# Designing a minibinder for uroporphyrin-III C-methyltransferase

This site on uroporphyrin-III C-methyltransferase from Bacillales posed a problem of mixed chemistry: arginines and lysines lay among acidic side chains, aromatic rings and exposed loop backbone. Covering such a surface displaces water from polar groups, a cost that new interactions must repay.

Target sequence: MVIQLKRIYEETEEKEGRRVLVDGVWPRGIAKDKAKVDEWARDVAPSKQLRQWFSHDPEKFDEFKEKYKQELEQNTEQAEALDQLKQTVREQNKQVTLVFAAKEETYNHARVLKEILDRQPKDS

Starting 88-residue minibinder: MEEEYEEVVRIMREAAKGELAYDFYDASEDAEEDLADAMKAAGYSEEEIEDTFMKLNEVFIELNEKPPEGLEHYLGGEEEYKKWKAEQ

Predicted complex (target, then binder):
């Protein structure tokens, strides 16, 4: 099974498993009862400063990944949110979809989270 | 916090005027994070902050229930865009 990434404004499919929103704010225009979001991991999102610096610029993506991973290790709230997300992925046997609002579907924080989650140890 | 809340609403109203829809999420996200920071500093719980975000989403939905010219291609997704386009 593979952890999926999906923009929240796309149609939901039944094979998505547990849908975890990884944005820091709620996606505009989608009512909570229609979003089909099973969990909102709000604290896992990049800091405001990092998000503003990155601006989804493909040329900054490699540096963004390093900075975001550093935040996730050093900020207590983000680290706890990542640990919970790791646990969810293990409990769901990778049947998890990370949902996000950004129009940039490749160079975004959800892809970084997927890389982290794909590499976590399997002997939990 | 009234000031931060009103700034989010102002951005939502500007987005409802059309061409601003493409930049809306960046501007709204910045303003909403400022609101959340102000609420944390004032002692609001995480649940209260999330409830406030939900109320703001209801405001946004009401503003865009009948989308103004030029905004609907961004809001409501593909189905709503197709409907708007068929009426052109």
């Amino acid at each position: 099974m593979v952890i999926q990434l999906k923009r929240i404004y796309e149609e939901t499919e039944e094979k998505e498993g547990r849908r975890v929103l990884v944005d820091g704010v709620w996606p505009r225009g989608i009512a909570k009862d229609k979003a089909k979001v099973d969990e909102w991991a709000r604290d896992v999102a990049p800091s405001k400063q990092l998000r503003q610096w990155f601006s989804h610029d493909p040329e900054k993506f490699d540096e963004f990944k390093e900075k975001y991973k550093q935040e996730l290790e050093q900020n207590t709230e983000q680290a706890e949110a990542l640990d919970q997300l790791k646990q969810t992925v293990r409990e769901q046997n990778k049947q998890v979809t990370l949902v996000f609002a950004a129009k940039e579907e490749t160079y975004n924080h959800a892809r970084v989270l997927k890389e982290i989650l794909d590499r976590q140890p399997k002997d939990s | 916090m009234e000031e931060e809340y009103e700034e989010v609403v102002r951005i939502m109203r500007e987005a409802a005027k059309g061409e601003l829809a493409y930049d809306f999420y960046d501007a709204s996200e910045d303003a909403e994070e400022d609101l959340a920071d102000a609420m944390k500093a004032a002692g609001y719980s995480e649940e209260e902050i999330e409830d406030t975000f939900m109320k703001l989403n209801e405001v946004f939905i009401e503003l865009n229930e009948k989308p103004p010219e030029g905004l609907e291609h961004y809001l409501g997704g593909e189905e709503e865009y197709k409907k708007w386009k068929a009426e052109q």

All structures and effects on binding were computed, not measured. Each variant was made from the parent sequence, the best design up to that point. Mutations and numbered helices always refer to the binder.

## Helix 3 and the target's Arg28 loop

The first variant combined Ala36Gly, Asp51Glu, Phe60Asp and Ile61Leu, and the model judged it more likely to bind. The starting design had no reliable placement on the target. Now Asp60 lay against target Arg28 and hydrogen-bonded to the backbone of target Gly29, while Leu61 covered target Gly29, Ile30 and Ala31. Gly36 and Glu51 made no lasting contact. No mutation could be credited alone, and all four entered the parent sequence.

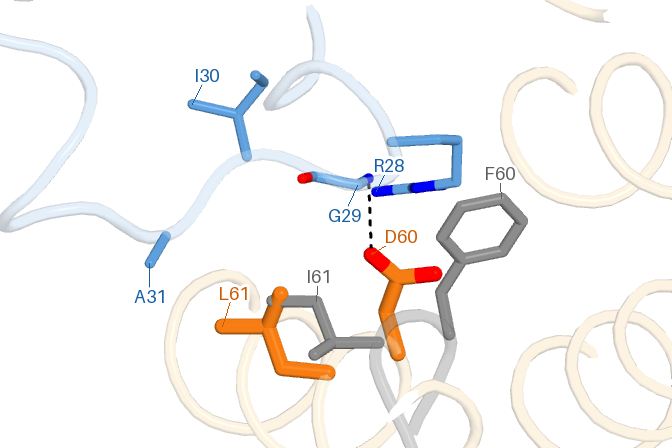
Phe60Asp and Ile61Leu beside target Arg28 to Ala31, with old side chains gray, new ones orange and target residues blue. Only one of the repeated predictions is pictured each time, with dashes for its possible hydrogen bonds; the description keeps to bonds found in a majority of the models.

Asn57Tyr with Gly77Glu made predicted binding far less likely. Asn57 had rested on target Trp26 and hydrogen-bonded to the backbone of target Ile30, while loop residue Gly77 grazed target Lys103. The variant could not be placed confidently, perhaps because tyrosine was too large to replace a small amide bonded to backbone.

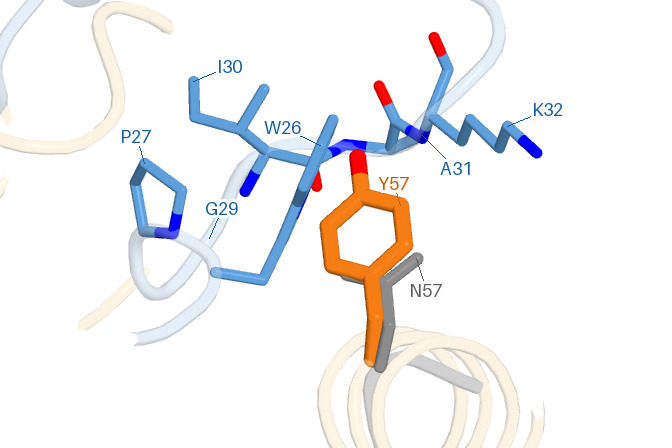
Asn57Tyr laid onto the earlier pose, near target Trp26 and Ile30.

Met54Tyr and Leu61Ala left the design less likely to bind, by the model, and without a dependable pose. Met54 had fitted against target Trp26, Lys32 and Trp40. A rigid ring may have suited that space less well than flexible methionine, or alanine may have left the target's loop uncovered.

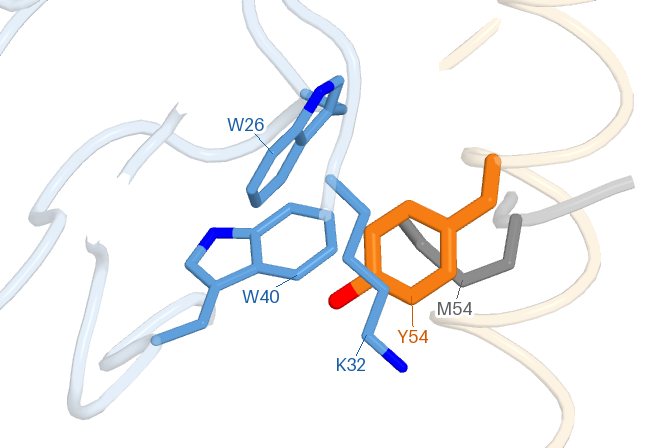
Met54Tyr with target Trp26, Lys32 and Trp40.

## Outside the contact surface

With Glu7Arg in helix 1 and Pro67Phe in a loop, modelled binding became far more likely. Neither position held a steady contact before or after, although binder Trp84 now met target Tyr9. The effect may have been indirect, through the binder's own shape. Both mutations were carried forward.

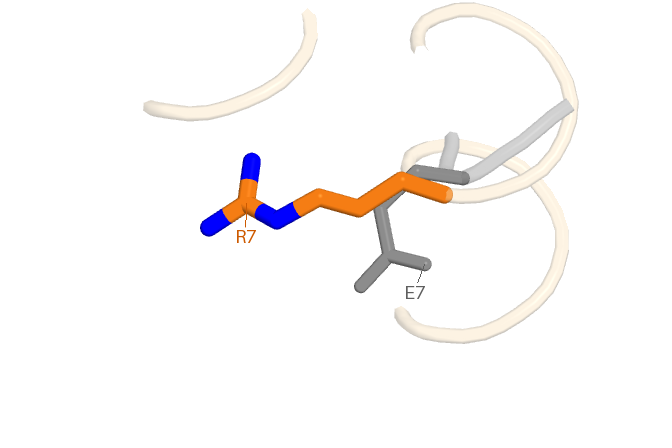
Glu7Arg, with no target residue close enough to draw.

## Helix 2 and the target's basic side chains

The pair Asp30Glu and Leu75Asp was far less likely to bind in the model. Asp30 had formed a salt bridge with target Arg51; the longer glutamate lost it while still reaching target Lys48 and Gln52. In helix 4, position 75 traded packing on target Tyr9 for a salt bridge with target Arg7. Binder Tyr25 and Ser28 also let go of target Arg28, so the new charge pair came amid wider losses.

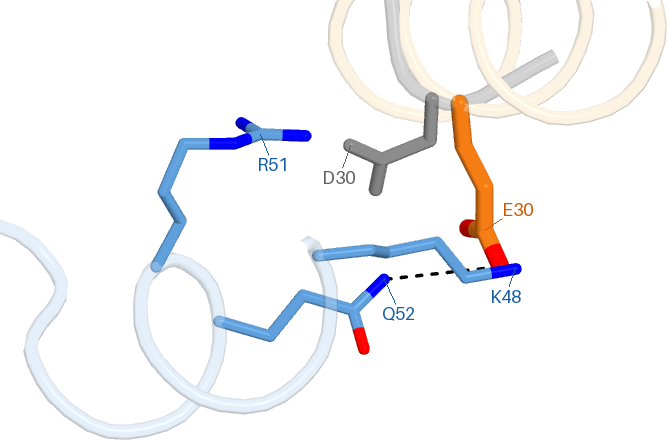
Asp30Glu with target Lys48, Arg51 and Gln52.

Met12Tyr, Glu33Gln, Leu75Pro and Gly76Tyr together sharply lowered the predicted likelihood of binding. Glu33 had lain along target Lys48 and paired with target Arg51, but neutral Gln33 kept neither contact. Pro75 and Tyr76 made no steady contact, and Tyr12 gained a backbone hydrogen bond to target Arg28. The whole pose moved, which obscured each mutation's part.

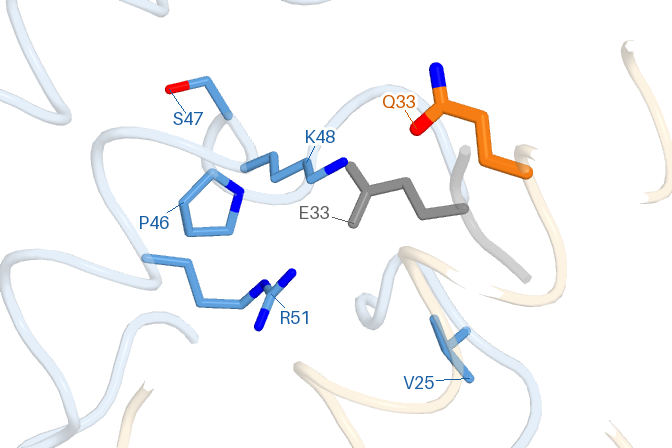
Glu33Gln with target Val25, Lys48 and Arg51.

A variant carrying Asp34Tyr and Leu61Tyr came out far less likely to bind, by the model. Position 34 lost its salt bridge with target Lys48, and Tyr61 retained only target Ala31 from the stretch that leucine had covered. Binder Asp60 gained a salt bridge with target Arg28, apparently too little to compensate.

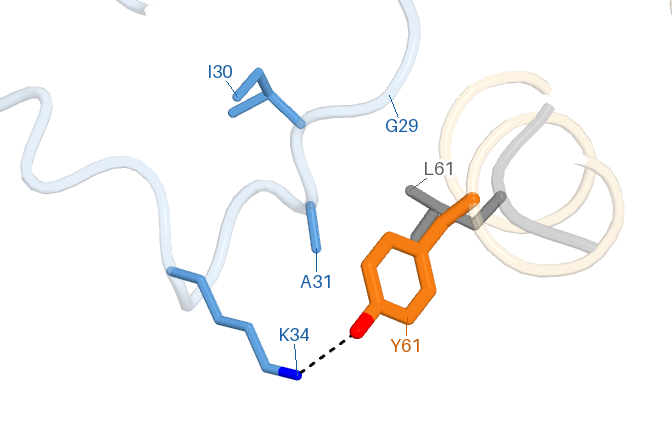
Leu61Tyr with target Gly29, Ile30 and Ala31.

For Glu32Asp with Glu33Arg, the model found binding far less likely and gave no trustworthy pose. The two glutamates had paired with target Arg28 and Arg51, respectively. Shortening one acid may have put its partner out of reach, while reversing the other charge probably brought repulsion.

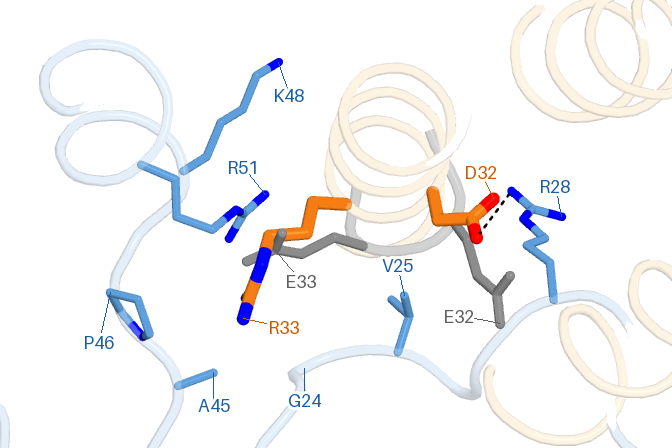
Glu32Asp and Glu33Arg with target Val25, Arg28, Lys48 and Arg51.

## The periphery and the target's Tyr9

Leu20Asn in a loop and Gly70Glu in helix 4 made the design more likely to bind, according to the model. Neither position engaged the target steadily, but helix 2 adjusted: Glu29 met target Arg28, Glu33 met target Val25, and Asp30 switched its salt bridge from target Arg51 to Lys48. These exchanges did not clearly explain the gain. Both mutations joined the parent sequence.

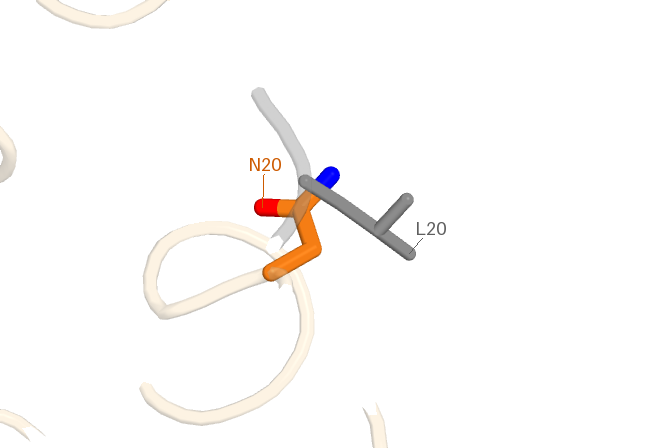
Leu20Asn, with no target residue near enough to show.

After Glu50Arg and Leu75Phe, predicted binding was far less likely. Position 50 still lay on target Trp40, and Phe75 reached target Ile30 as well as Tyr9. However, binder Ser28, Glu29 and Glu32 lost interactions with target Arg28. Other residues picked up contacts there, but the rearrangement may have cost more than the extra packing returned.

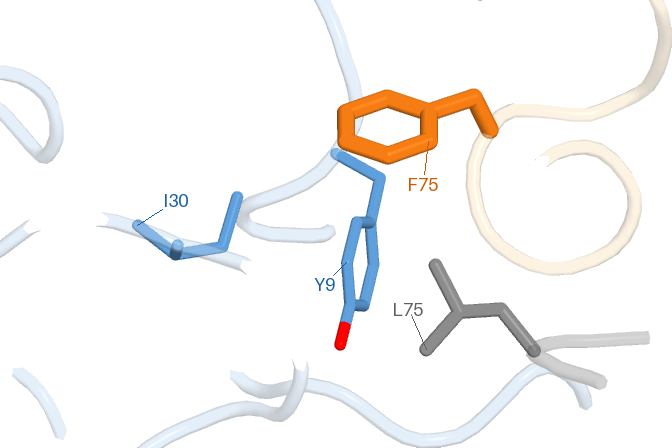
Leu75Phe with target Tyr9 and Ile30, the old binder laid onto the new pose.

## Around the target's Arg28 and Lys103

Combining Asp30Glu with Asp60Phe made binding far less likely in the model. Position 30 kept its salt bridge with target Lys48. Phe60 still touched target Arg28 but could supply neither aspartate's salt bridge to it nor the hydrogen bond to target Gly29. This suggested a need for polar chemistry at position 60, although Asp30Glu had now appeared in two poor variants.

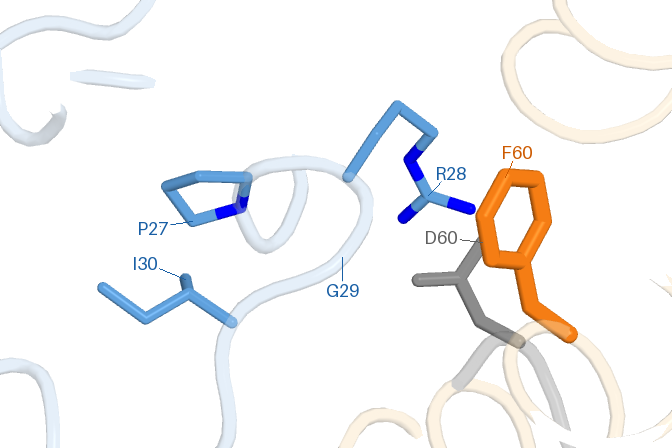
Asp60Phe with target Pro27, Arg28, Gly29 and Ile30.

Phe53His and Leu75Pro left the modelled chance of binding about the same, and the parent sequence stood. His53 kept contact with target Trp40 but lost target Arg42. Pro75 left target Tyr9 for His56, Ala101 and Ala102, adding a backbone hydrogen bond with target Lys103. Binder Glu72 and Glu80 lost salt bridges, so gains and losses may have cancelled.

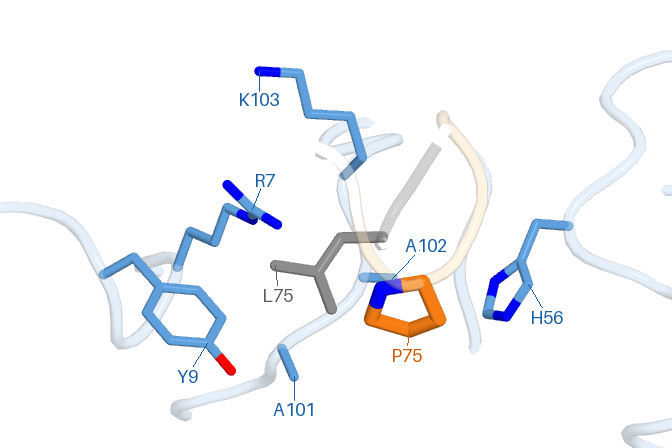
Leu75Pro with target Tyr9, His56, Ala101, Ala102 and Lys103.

A variant with Glu33Trp and Leu75Trp was about as likely to bind as the parent sequence, by the model, and was not kept. Trp33 replaced the salt bridge with packing across target Gly24, Val25, Lys48 and Arg51. Trp75 hydrogen-bonded to target Tyr9 and spread over target Ala101 to Lys103. Broader contact brought no net advantage.

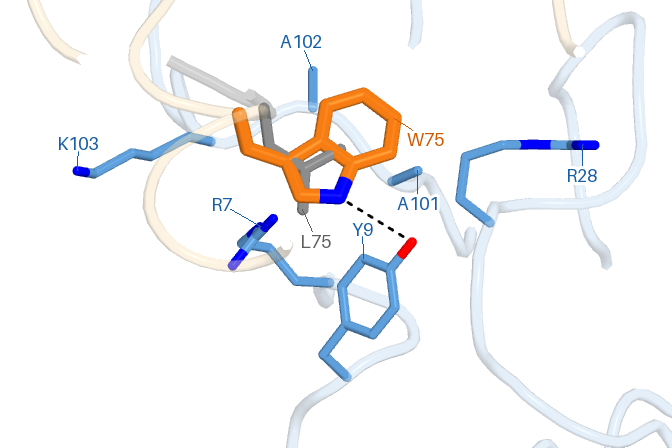
Leu75Trp with target Tyr9, Ala101, Ala102 and Lys103.

## Across helices 2 to 5

The model rated Glu29Ala, Lys40His, Phe53Trp and Leu75Tyr together as less likely to bind. Ala29 only brushed target Val25 and Arg28, where glutamate had packed, and His40 lost lysine's salt bridge with target Asp43. Trp53 kept the same partners, while Tyr75 added hydrogen bonds to the target's backbone. The losses on helix 2 plausibly outweighed those additions.

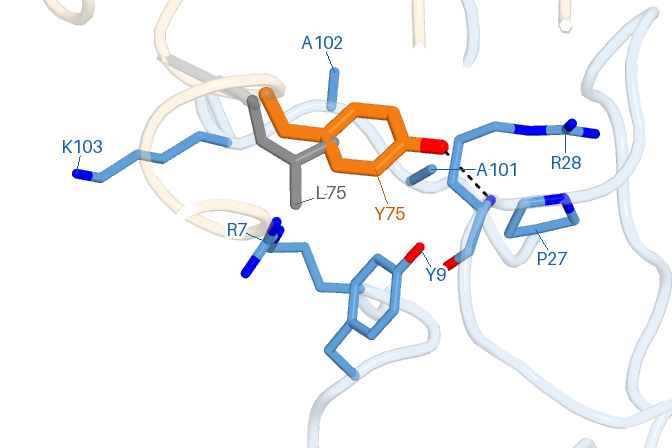
Leu75Tyr with target Tyr9, Arg28, Ala101 and Lys103.

Glu29Asp, Glu46Val, Leu61Phe and Glu80Pro reduced the computed likelihood of binding. Asp29 paired with target Arg28, but positions 46 and 80 gave up salt bridges with target Arg42 and Lys103, and Phe61 came away from the target's loop. Any of these losses could have mattered, and the pose shifted too.

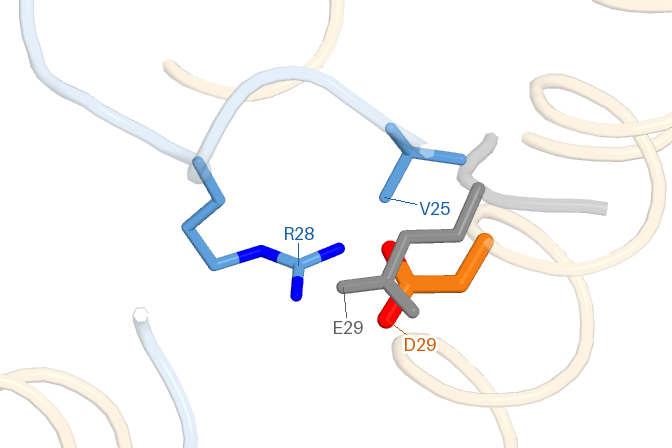
Glu29Asp with target Val25 and Arg28.

Ala27Leu in helix 2 and Glu69Gly in a loop gave a design more likely to bind, by the model, and it became the parent sequence. Neither position had a persistent target contact before or after, and binder Ser28 lost its hydrogen bond to target Arg28. The contacts did not explain this improvement.

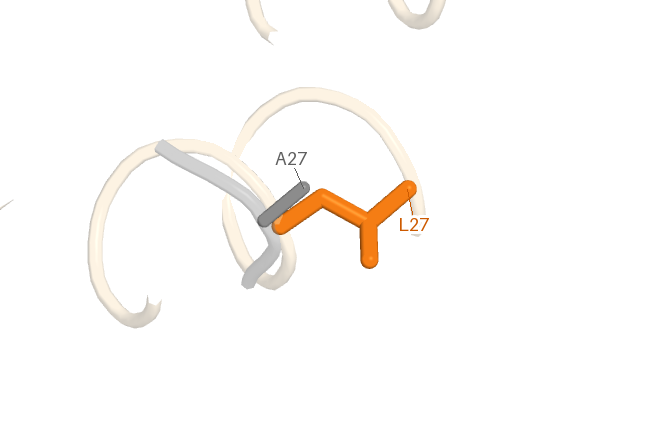
Ala27Leu, with no target residue within drawing distance.

With Glu33Gln and Leu75Asp, binding was predicted to be far less likely. Gln33 hydrogen-bonded to target Arg51 and the backbone of target Pro46, but lacked the charge for a salt bridge. Asp75 again abandoned target Tyr9 and paired with target Arg7, while binder Glu29 switched its salt bridge from target Arg28 to Arg51. Either the lost charge or the lost hydrophobic contact could have been responsible.

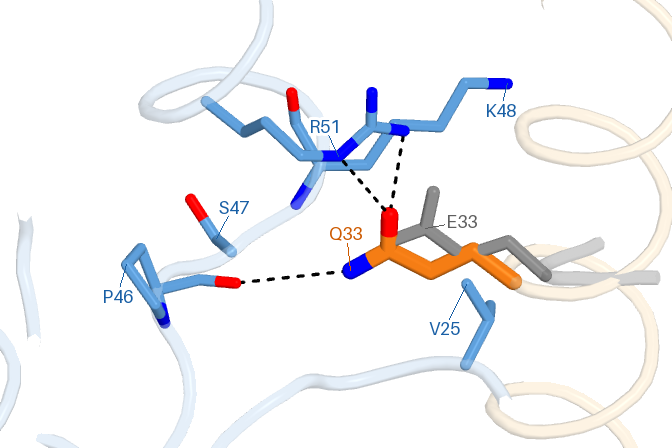
Glu33Gln with target Pro46, Lys48 and Arg51.

## The interface as a whole

The best design carried Glu7Arg, Leu20Asn, Ala27Leu, Ala36Gly, Asp51Glu, Phe60Asp, Ile61Leu, Pro67Phe, Glu69Gly and Gly70Glu. By the model, it was far more likely to bind than the start, and its interface was confidently predicted.

Its sequence: MEEEYERVVRIMREAAKGENAYDFYDLSEDAEEDLGDAMKAAGYSEEEIEETFMKLNEVDLELNEKFPGELEHYLGGEEEYKKWKAEQ

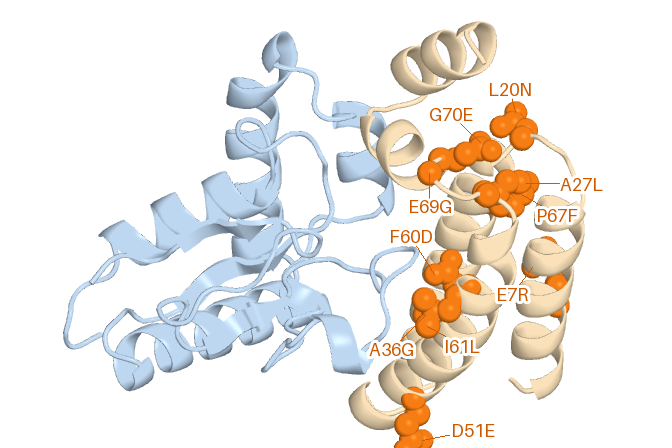
The whole complex, with the target pale blue, the binder pale orange and side chains that differ from the start as orange spheres.

The predictions favored an acidic face on helix 2: Glu29 and Glu32 for target Arg28, Asp30 and Asp34 for target Lys48, and Glu33 for target Arg51, although tryptophan at position 33 was tolerated in one combination. Binder Lys40, Glu46 and Glu80 supplied further salt bridges.

On helix 3, they favored hydrophobic Phe53 and Met54 against the target's tryptophans, small polar Asn57 and Asp60 for its loop backbone, and Leu61 lying over that loop. Leu75 covered target Tyr9, though proline and tryptophan there each appeared in a variant that held level. Several gains came from mutations outside the contact surface.

Because mutations always came in groups, the warnings remained inferences. The predictions generally disfavored neutralizing or reversing the helix 2 acids, changing their length, replacing Asn57 or Asp60 with rings, exchanging Leu61 for alanine or an aromatic residue, and placing aspartate at position 75.